# Shaping a nanobody against the corrinoid/iron-sulfur protein large subunit

Our target was the corrinoid/iron-sulfur protein large subunit from Bacillota: MYLNNIKLLFIQPCVAESKKIRFKAEFSSDVSNIMPYLNSVVKSGSYNSNMPSFTFKKDSRLINIYANDMTVAKAINETDAYSIMDFVKDLINETYDNKNSIEPNYEMRKKPSAFKIYSYLPKKNCKKCGETTCIAFASKLLTGVKTLNQCDVLEEEQYKEKLKSLNDLLELV

The starting nanobody, numbered sequentially rather than by an antibody scheme, was: QLQLVESGGGLVQAGGSMRLSCAASRNIYRFAVGWHRQAPGKQRELVAKIGIYITVYADSVKGRFTISRDNTKNTVYLQMNSLKVEDTAVYYCAARRINSKEEYWGQGTQVTVSS

In silico complex, binder last:
Amino acid sequence: MYLNNIKLLFIQPCVAESKKIRFKAEFSSDVSNIMPYLNSVVKSGSYNSNMPSFTFKKDSRLINIYANDMTVAKAINETDAYSIMDFVKDLINETYDNKNSIEPNYEMRKKPSAFKIYSYLPKKNCKKCGETTCIAFASKLLTGVKTLNQCDVLEEEQYKEKLKSLNDLLELV
Amino acid sequence: QLQLVESGGGLVQAGGSMRLSCAASRNIYRFAVGWHRQAPGKQRELVAKIGIYITVYADSVKGRFTISRDNTKNTVYLQMNSLKVEDTAVYYCAARRINSKEEYWGQGTQVTVSS
């Protein structure tokens, strides 16, 4: 079996959502070589060949896979953490077992920066979304604390194309 | 122990459609489940396999067959469209738990495609 075990190392409260947790867990083996294959099968993921790392979302949880460990944000509780660890183990092992049927993808899908998100926002700083500036709103979009529908200005016809671009960029988060 | 029971086979005209079902005796959440077929005088071949995250099809059935699963009913389906005489075979359901060597097989169901 390619990945035999995942060991929970620690749990911490999430900064943005105090009722949720983040955690780190250690792999029993180096999984770097499977990441290009994960990049092919998890279409929404973000591969970084330099780390290496593979990052994706599952049911609002942000999952970061590194060579020898993983981190997860926005898990519900410790029971959910173990469920996510089992999911990651199964995903990695299933991908390995089927690697001969998978074309690896080495292209890096970059996460957008807060500044990249900001470049598509109206920049009115109107505060209607509850943030003091649109750059603050952009940062909160990346962490999932805010959603695009909380900016009423984006619904105007002149922002139709920018809204589409924002939706595309945020699928990567 | 896992038991698999296939159903839905029978006689169908070429160009027609048929749906096979594979009912499992217990939860298949962490299983890869596949359909294999064996025509007379030929070796058994994989038709389609559905894992937890990965689905695989044989080249000869891509675009015509669709595998799906309903974990709440412990059942896997094979929707077969645009059937050809060459699809005539006994179809077997097989399941393997992820991270295990043990395979479980059904008894098979006959699919016959007439011209």

All the structures and binding effects described here were computed, and none should be taken as a laboratory measurement.

## The CDR3 loop

The first step changed binder asparagine 99 to tyrosine, and the variant was predicted to bind more tightly than the start. The starting nanobody had no reliable placement on the target, so we had no earlier contacts to compare. Tyr99 lay against the target's Met1 and Asn93 and formed hydrogen bonds with its Asp90 and Asn93. A broad ring tipped with a hydroxyl plausibly suited this partly greasy, partly polar patch. This design became the incumbent, the best so far and the basis for the next substitution.

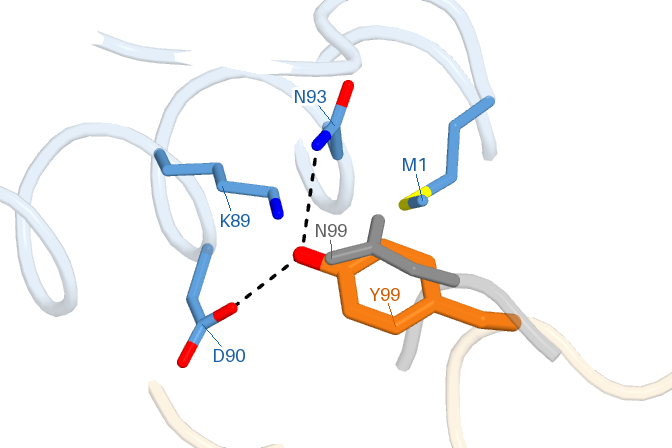
Binder asparagine 99 to tyrosine, with the old side chain in gray, the new one in orange, and target Met1, Lys89, Asp90 and Asn93 in blue. Each close-up shows one of several predicted models, with close polar atoms joined by dashes; the description keeps to bonds found in a majority of the models.

## Along CDR2

Next came binder isoleucine 54 to lysine, and the modelled interaction got much weaker. Ile54 had nestled against target Val41, Glu94 and Thr95, with a backbone hydrogen bond to Glu94. With lysine, the nanobody could no longer be placed with confidence. A likely reason was the cost of bringing a charge into a spot that had held a hydrocarbon, even with a glutamate nearby.

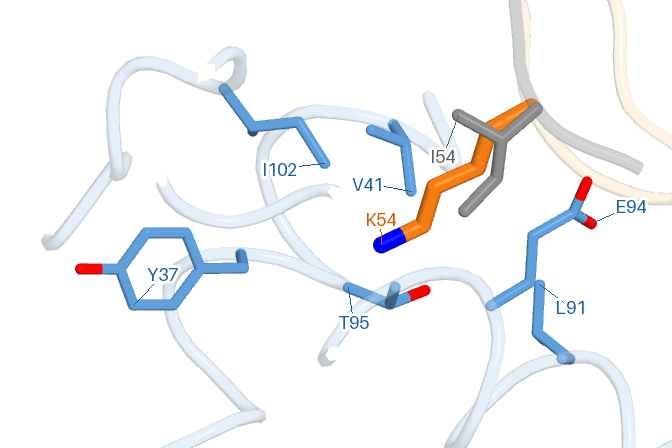
Binder isoleucine 54 to lysine, laid onto the earlier design's pose beside target Val41, Leu91, Glu94 and Thr95.

Changing the same isoleucine 54 to methionine also gave a far poorer predicted binder. No dependable arrangement replaced the old contacts with target Val41, Glu94 and Thr95. Methionine is hydrophobic, so charge could not be the whole story. Its flexible, unbranched chain may have fitted less well than the compact isoleucine.

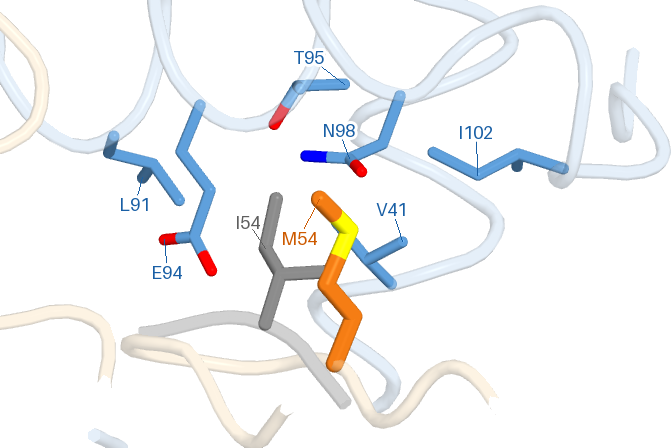
Binder isoleucine 54 to methionine, among target Val41, Leu91, Glu94 and Thr95.

One residue back, binder tyrosine 53 to tryptophan underperformed badly in silico. Tyr53 had rested on target Phe87, Asp90 and Leu91, while its backbone hydrogen-bonded to Glu94. Tryptophan preserved the aromatic character, yet the position of the nanobody became uncertain. Perhaps the double ring was too bulky to fit while the backbone stayed close to the target helix.

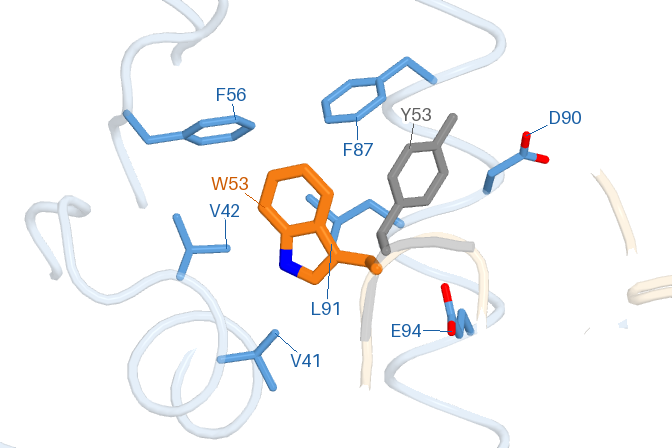
Binder tyrosine 53 to tryptophan, with target Val41, Phe56, Phe87, Asp90, Leu91 and Glu94.

With binder tyrosine 53 changed to lysine, the design was predicted to bind far more weakly. The ring that had met target Phe87 and Leu91 was gone, and no convincing complex emerged. Lysine might in principle have paired with the target's Asp90 or Glu94, but that possibility apparently could not make up for losing a flat, hydrophobic face.

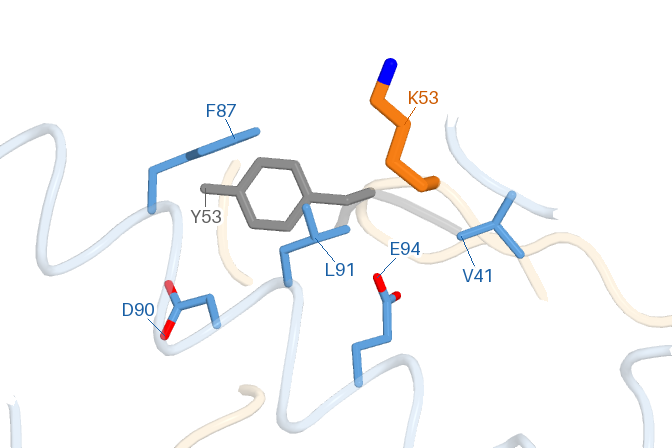
Binder tyrosine 53 to lysine, near target Phe87, Asp90, Leu91 and Glu94.

The following step took binder lysine 49 to glutamine, which greatly weakened the modelled interaction. Lys49 had donated a hydrogen bond to target Asn98, whereas the variant had no well-defined docking position. Glutamine can form hydrogen bonds too, so lysine's longer reach or its positive charge may have mattered. The incumbent still carried only the Tyr99 substitution.

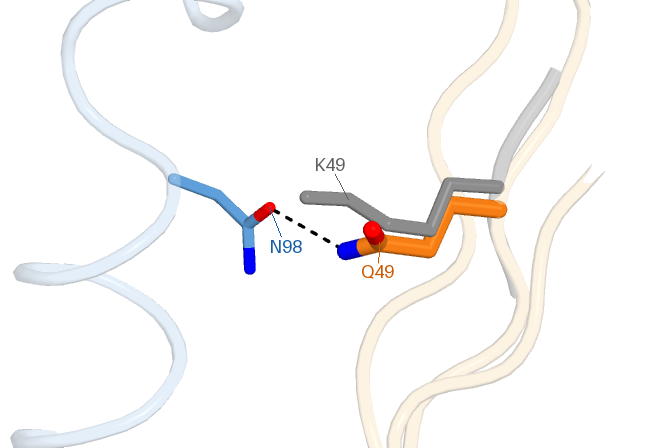
Binder lysine 49 to glutamine, shown with target Asn98.

Binder isoleucine 52 to lysine left predicted binding about the same. Both residues made a backbone hydrogen bond to target Glu94, and the lysine added a salt bridge to target Asp90. Meanwhile, binder Arg30 lost its own salt bridge to that aspartate, and binder Tyr99 lost its hydrogen bond to target Asn93. The gain and the losses seemed to cancel, a reminder that a new contact can simply displace an old one. The incumbent kept Ile52.

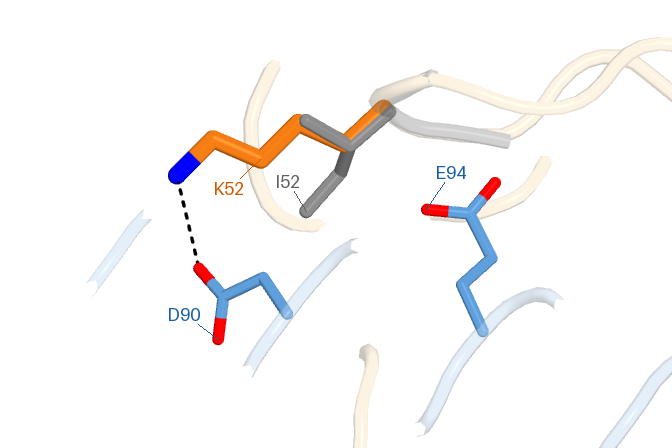
Binder isoleucine 52 to lysine, beside target Asp90 and Glu94.

Then binder isoleucine 54 went to glutamine, and the result was a much poorer predicted binder. Where isoleucine had fitted against target Val41, Glu94 and Thr95, there was now no trustworthy interface to inspect. The amide was neutral but still polar, and probably made a poor partner for the valine's hydrocarbon surface.

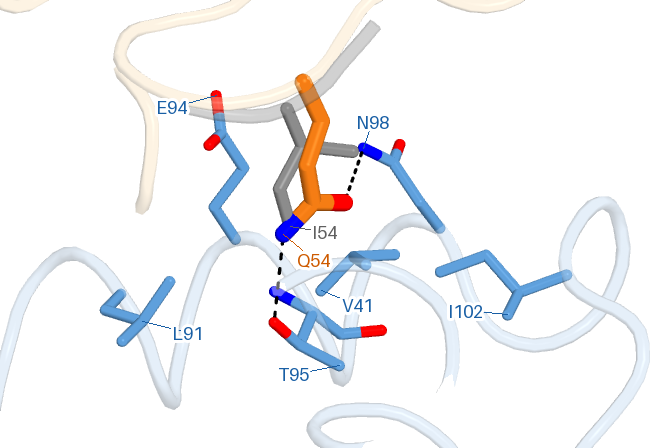
Binder isoleucine 54 to glutamine, with target Val41, Leu91, Glu94 and Thr95.

Binder isoleucine 54 to valine likewise underperformed by a wide margin in silico. Valine keeps the branching and the hydrophobicity and is just one carbon smaller, yet the nanobody's placement was again in doubt. That carbon may have been needed to fill the space by target Val41 and Thr95. Taken with lysine, methionine and glutamine, this suggested a site sensitive to size and shape as well as polarity.

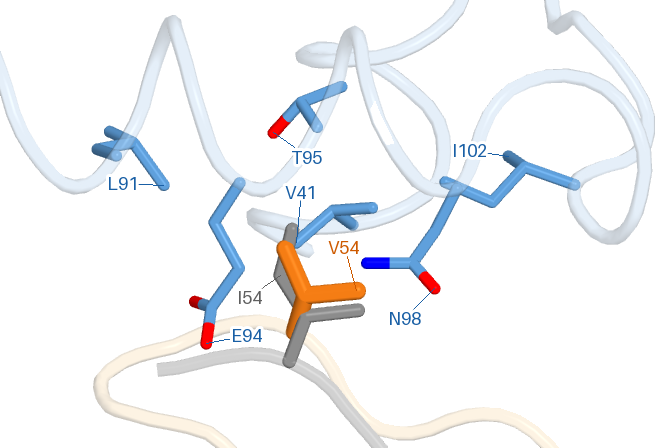
Binder isoleucine 54 to valine, among target Val41, Glu94, Thr95 and Ile102.

When binder valine 56 was changed to isoleucine, the modelled interaction got stronger. Val56 had touched only target Ser101, while Ile56 also reached the target's Asn98 and Ile102. Over in CDR3, binder Ile98 gained a contact with target Asp90. The added carbon seemed to cover more surface while preserving the branch near the backbone. Ile56 joined Tyr99 in the incumbent.

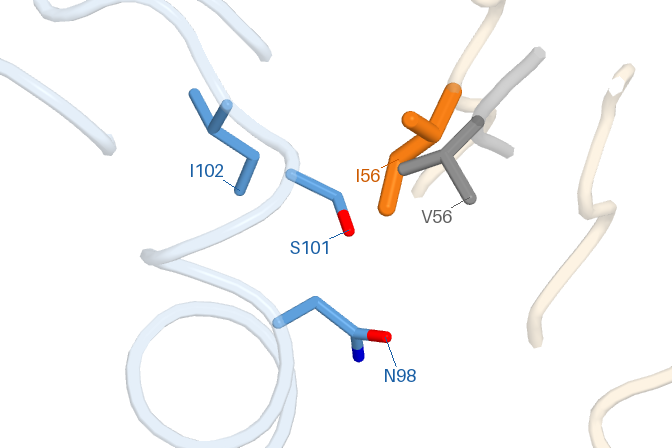
Binder valine 56 to isoleucine, next to target Asn98, Ser101 and Ile102.

## CDR3 near the target's Asp90

The substitution of binder isoleucine 98 to histidine was predicted to weaken binding sharply. Ile98 had leaned on target Asp90, and the histidine variant could not be positioned reliably. A polar ring might have fitted poorly there or altered the shape of the loop, but the old contact alone did not explain so large an effect.

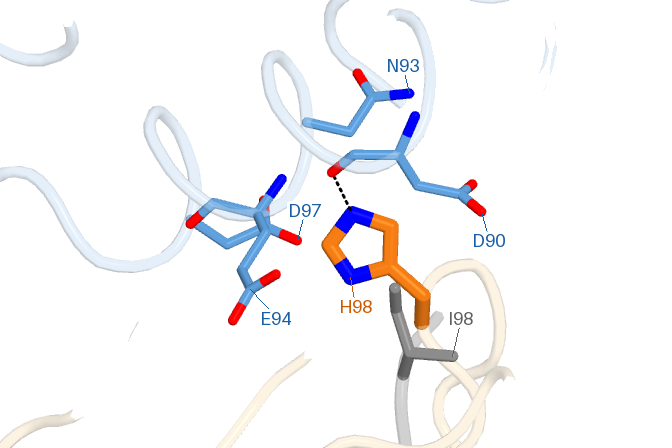
Binder isoleucine 98 to histidine, with target Asp90, Asn93, Glu94 and Asp97.

## CDR2 against the target's helices

Changing binder isoleucine 56 to glutamine produced a design that fell far behind the incumbent in silico. Ile56 had spanned target Asn98, Ser101 and Ile102, and with glutamine no credible binding geometry was found. Asparagine and serine might look like natural partners for an amide. But polar residues also offer surface to lie against, and a compact hydrocarbon apparently used it better.

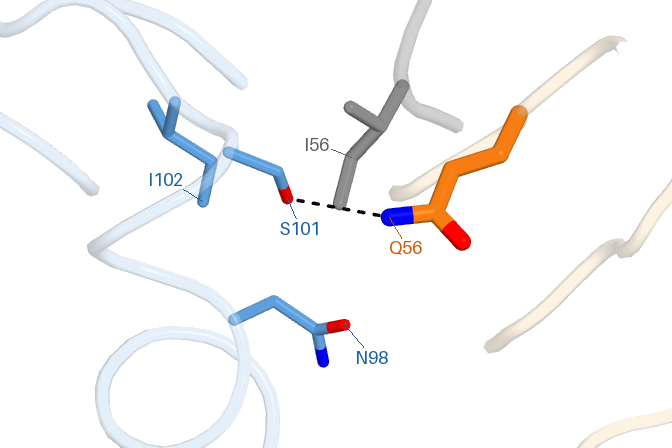
Binder isoleucine 56 to glutamine, beside target Asn98, Ser101 and Ile102.

Binder tyrosine 53 to phenylalanine gave a better predicted binder. The ring kept its contacts with target Phe87, Asp90 and Leu91 and now pressed against Glu94 too, with the backbone hydrogen bond intact. Binder Ile54 recovered a contact with target Thr95 that had lapsed in the incumbent. In exchange, binder Ile56 slipped away from target Ile102, and binder Ile98 from target Asp90.

Removing the hydroxyl probably let the ring settle more comfortably on a hydrophobic patch. Set beside tryptophan and lysine, the result pointed to a preference for a single, nonpolar ring. The incumbent now carried Phe53, Ile56 and Tyr99.

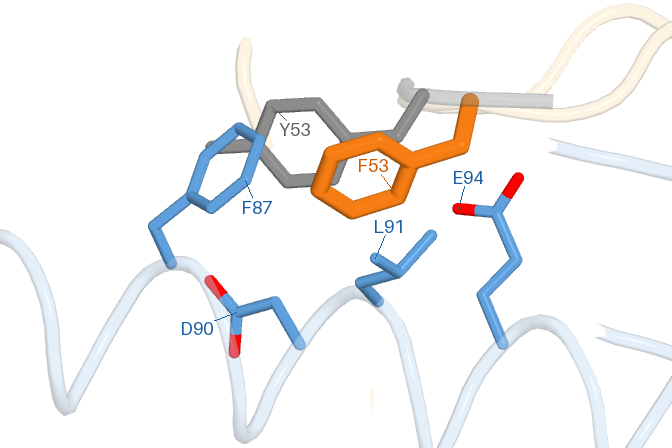
Binder tyrosine 53 to phenylalanine, with target Phe87, Asp90, Leu91 and Glu94.

## CDR3 near the target's N-terminus

The next step returned binder tyrosine 99 to asparagine, and this version was predicted to bind more weakly. Asn99 still touched target Met1 and Asn93 and hydrogen-bonded to the latter, but the bond to target Asp90 was gone. New contacts from binder Ile52 to target Asp90, and from binder Ile98 to target Glu94, did not compensate. Tyrosine's reach therefore seemed useful even after the changes in CDR2.

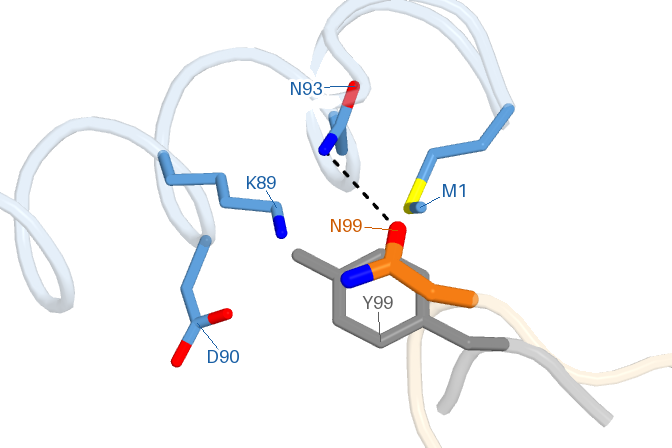
Binder tyrosine 99 to asparagine, near target Met1, Lys89, Asp90 and Asn93.

With binder tyrosine 99 changed to leucine, the modelled interaction became far weaker. Leucine lay against target Met1 and Lys89, but it lost touch with Asn93 and made no hydrogen bonds to the target. Asparagine had retained some of that bonding and cost less. The comparison suggested that this position needed polar interactions, which hydrophobic bulk could not replace, and Tyr99 stayed.

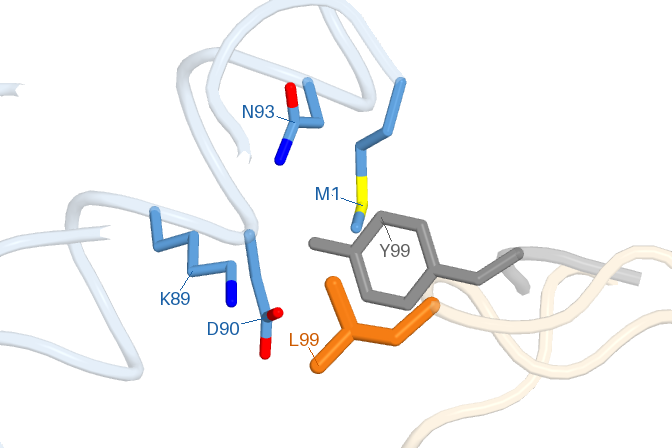
Binder tyrosine 99 to leucine, with target Met1, Lys89, Asp90 and Asn93.

## The flanks of CDR2 and CDR3

Binder isoleucine 56 to tyrosine heavily underperformed the incumbent in silico. Isoleucine had contacted target Asn98 and Ser101, whereas the larger tyrosine met only Ser101. Its rigid ring perhaps could not follow the surface as closely. Among valine, glutamine, tyrosine and isoleucine, the last appeared to offer the best balance of reach and shape.

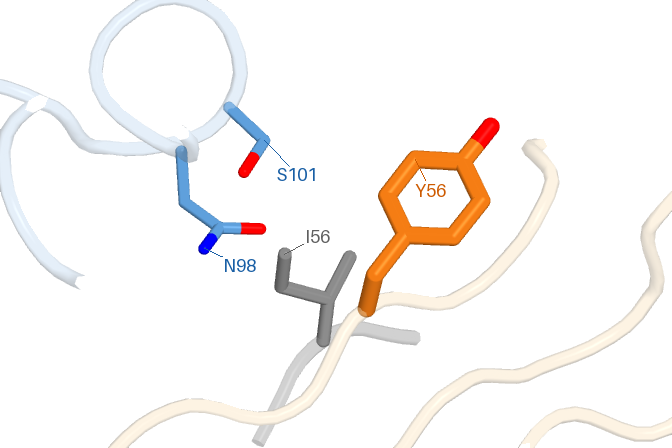
Binder isoleucine 56 to tyrosine, beside target Asn98 and Ser101.

Changing binder isoleucine 98 to serine made for a much poorer predicted binder. In the incumbent, Ile98 only grazed target Asp90, and serine made no consistent contact with the target. Next door, however, binder Tyr99 lost its hydrogen bond to target Asn93. Together with the histidine result, this hinted that Ile98 helped hold CDR3 in shape, although the contacts could not establish that. The substitution was not kept.

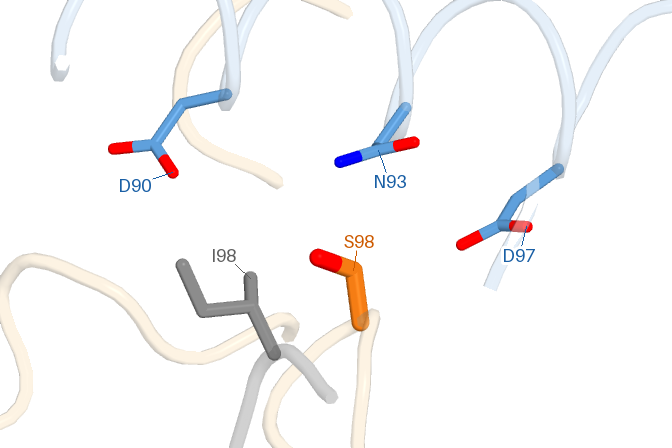
Binder isoleucine 98 to serine, with target Asp90, Asn93 and Asp97.

## The interface as a whole

The best design overall combined tyrosine 53 to phenylalanine, valine 56 to isoleucine and asparagine 99 to tyrosine. It was predicted to bind far more tightly than the starting nanobody, and its interface was modelled with confidence.

Its sequence was: QLQLVESGGGLVQAGGSMRLSCAASRNIYRFAVGWHRQAPGKQRELVAKIGIFITIYADSVKGRFTISRDNTKNTVYLQMNSLKVEDTAVYYCAARRIYSKEEYWGQGTQVTVSS

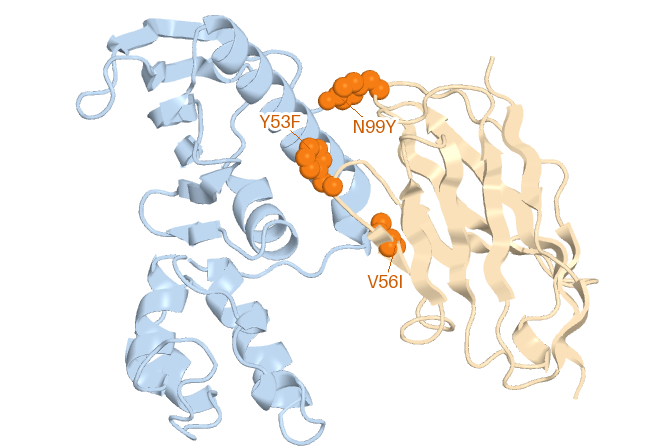
The whole final complex, with the target in pale blue, the binder in pale orange, and the side chains that differ from the start as orange spheres.

So what did this target want from a binder? The predictions favored a CDR2 lying close along a helix, with the backbone of binder residues 52, 53 and 54 hydrogen-bonded to target Glu94. Around that anchor they preferred closely fitting hydrophobic side chains: phenylalanine at 53 against target Phe87 and Leu91, isoleucine at 54 against target Val41 and Thr95, and isoleucine at 56 against target Asn98 and Ser101.

Polar contacts completed the modelled interface. Binder Lys49 reached target Asn98, and binder Arg30, which was never varied, paired with target Asp90. In CDR3 the predictions favored tyrosine at 99, able both to cover target Met1 and to hydrogen-bond with target Asp90 and Asn93, with isoleucine beside it at 98.

They argued against lysine or tryptophan at binder position 53, glutamine or tyrosine at 56, and even conservative replacements at 54. They also disfavored glutamine at 49, histidine or serine at 98, and giving up hydrogen bonds at 99, while an added positive charge at 52 brought no net gain. The predicted improvements came from a hydrogen-bonding ring in CDR3 and from adjustments in CDR2 as small as one carbon or one hydroxyl.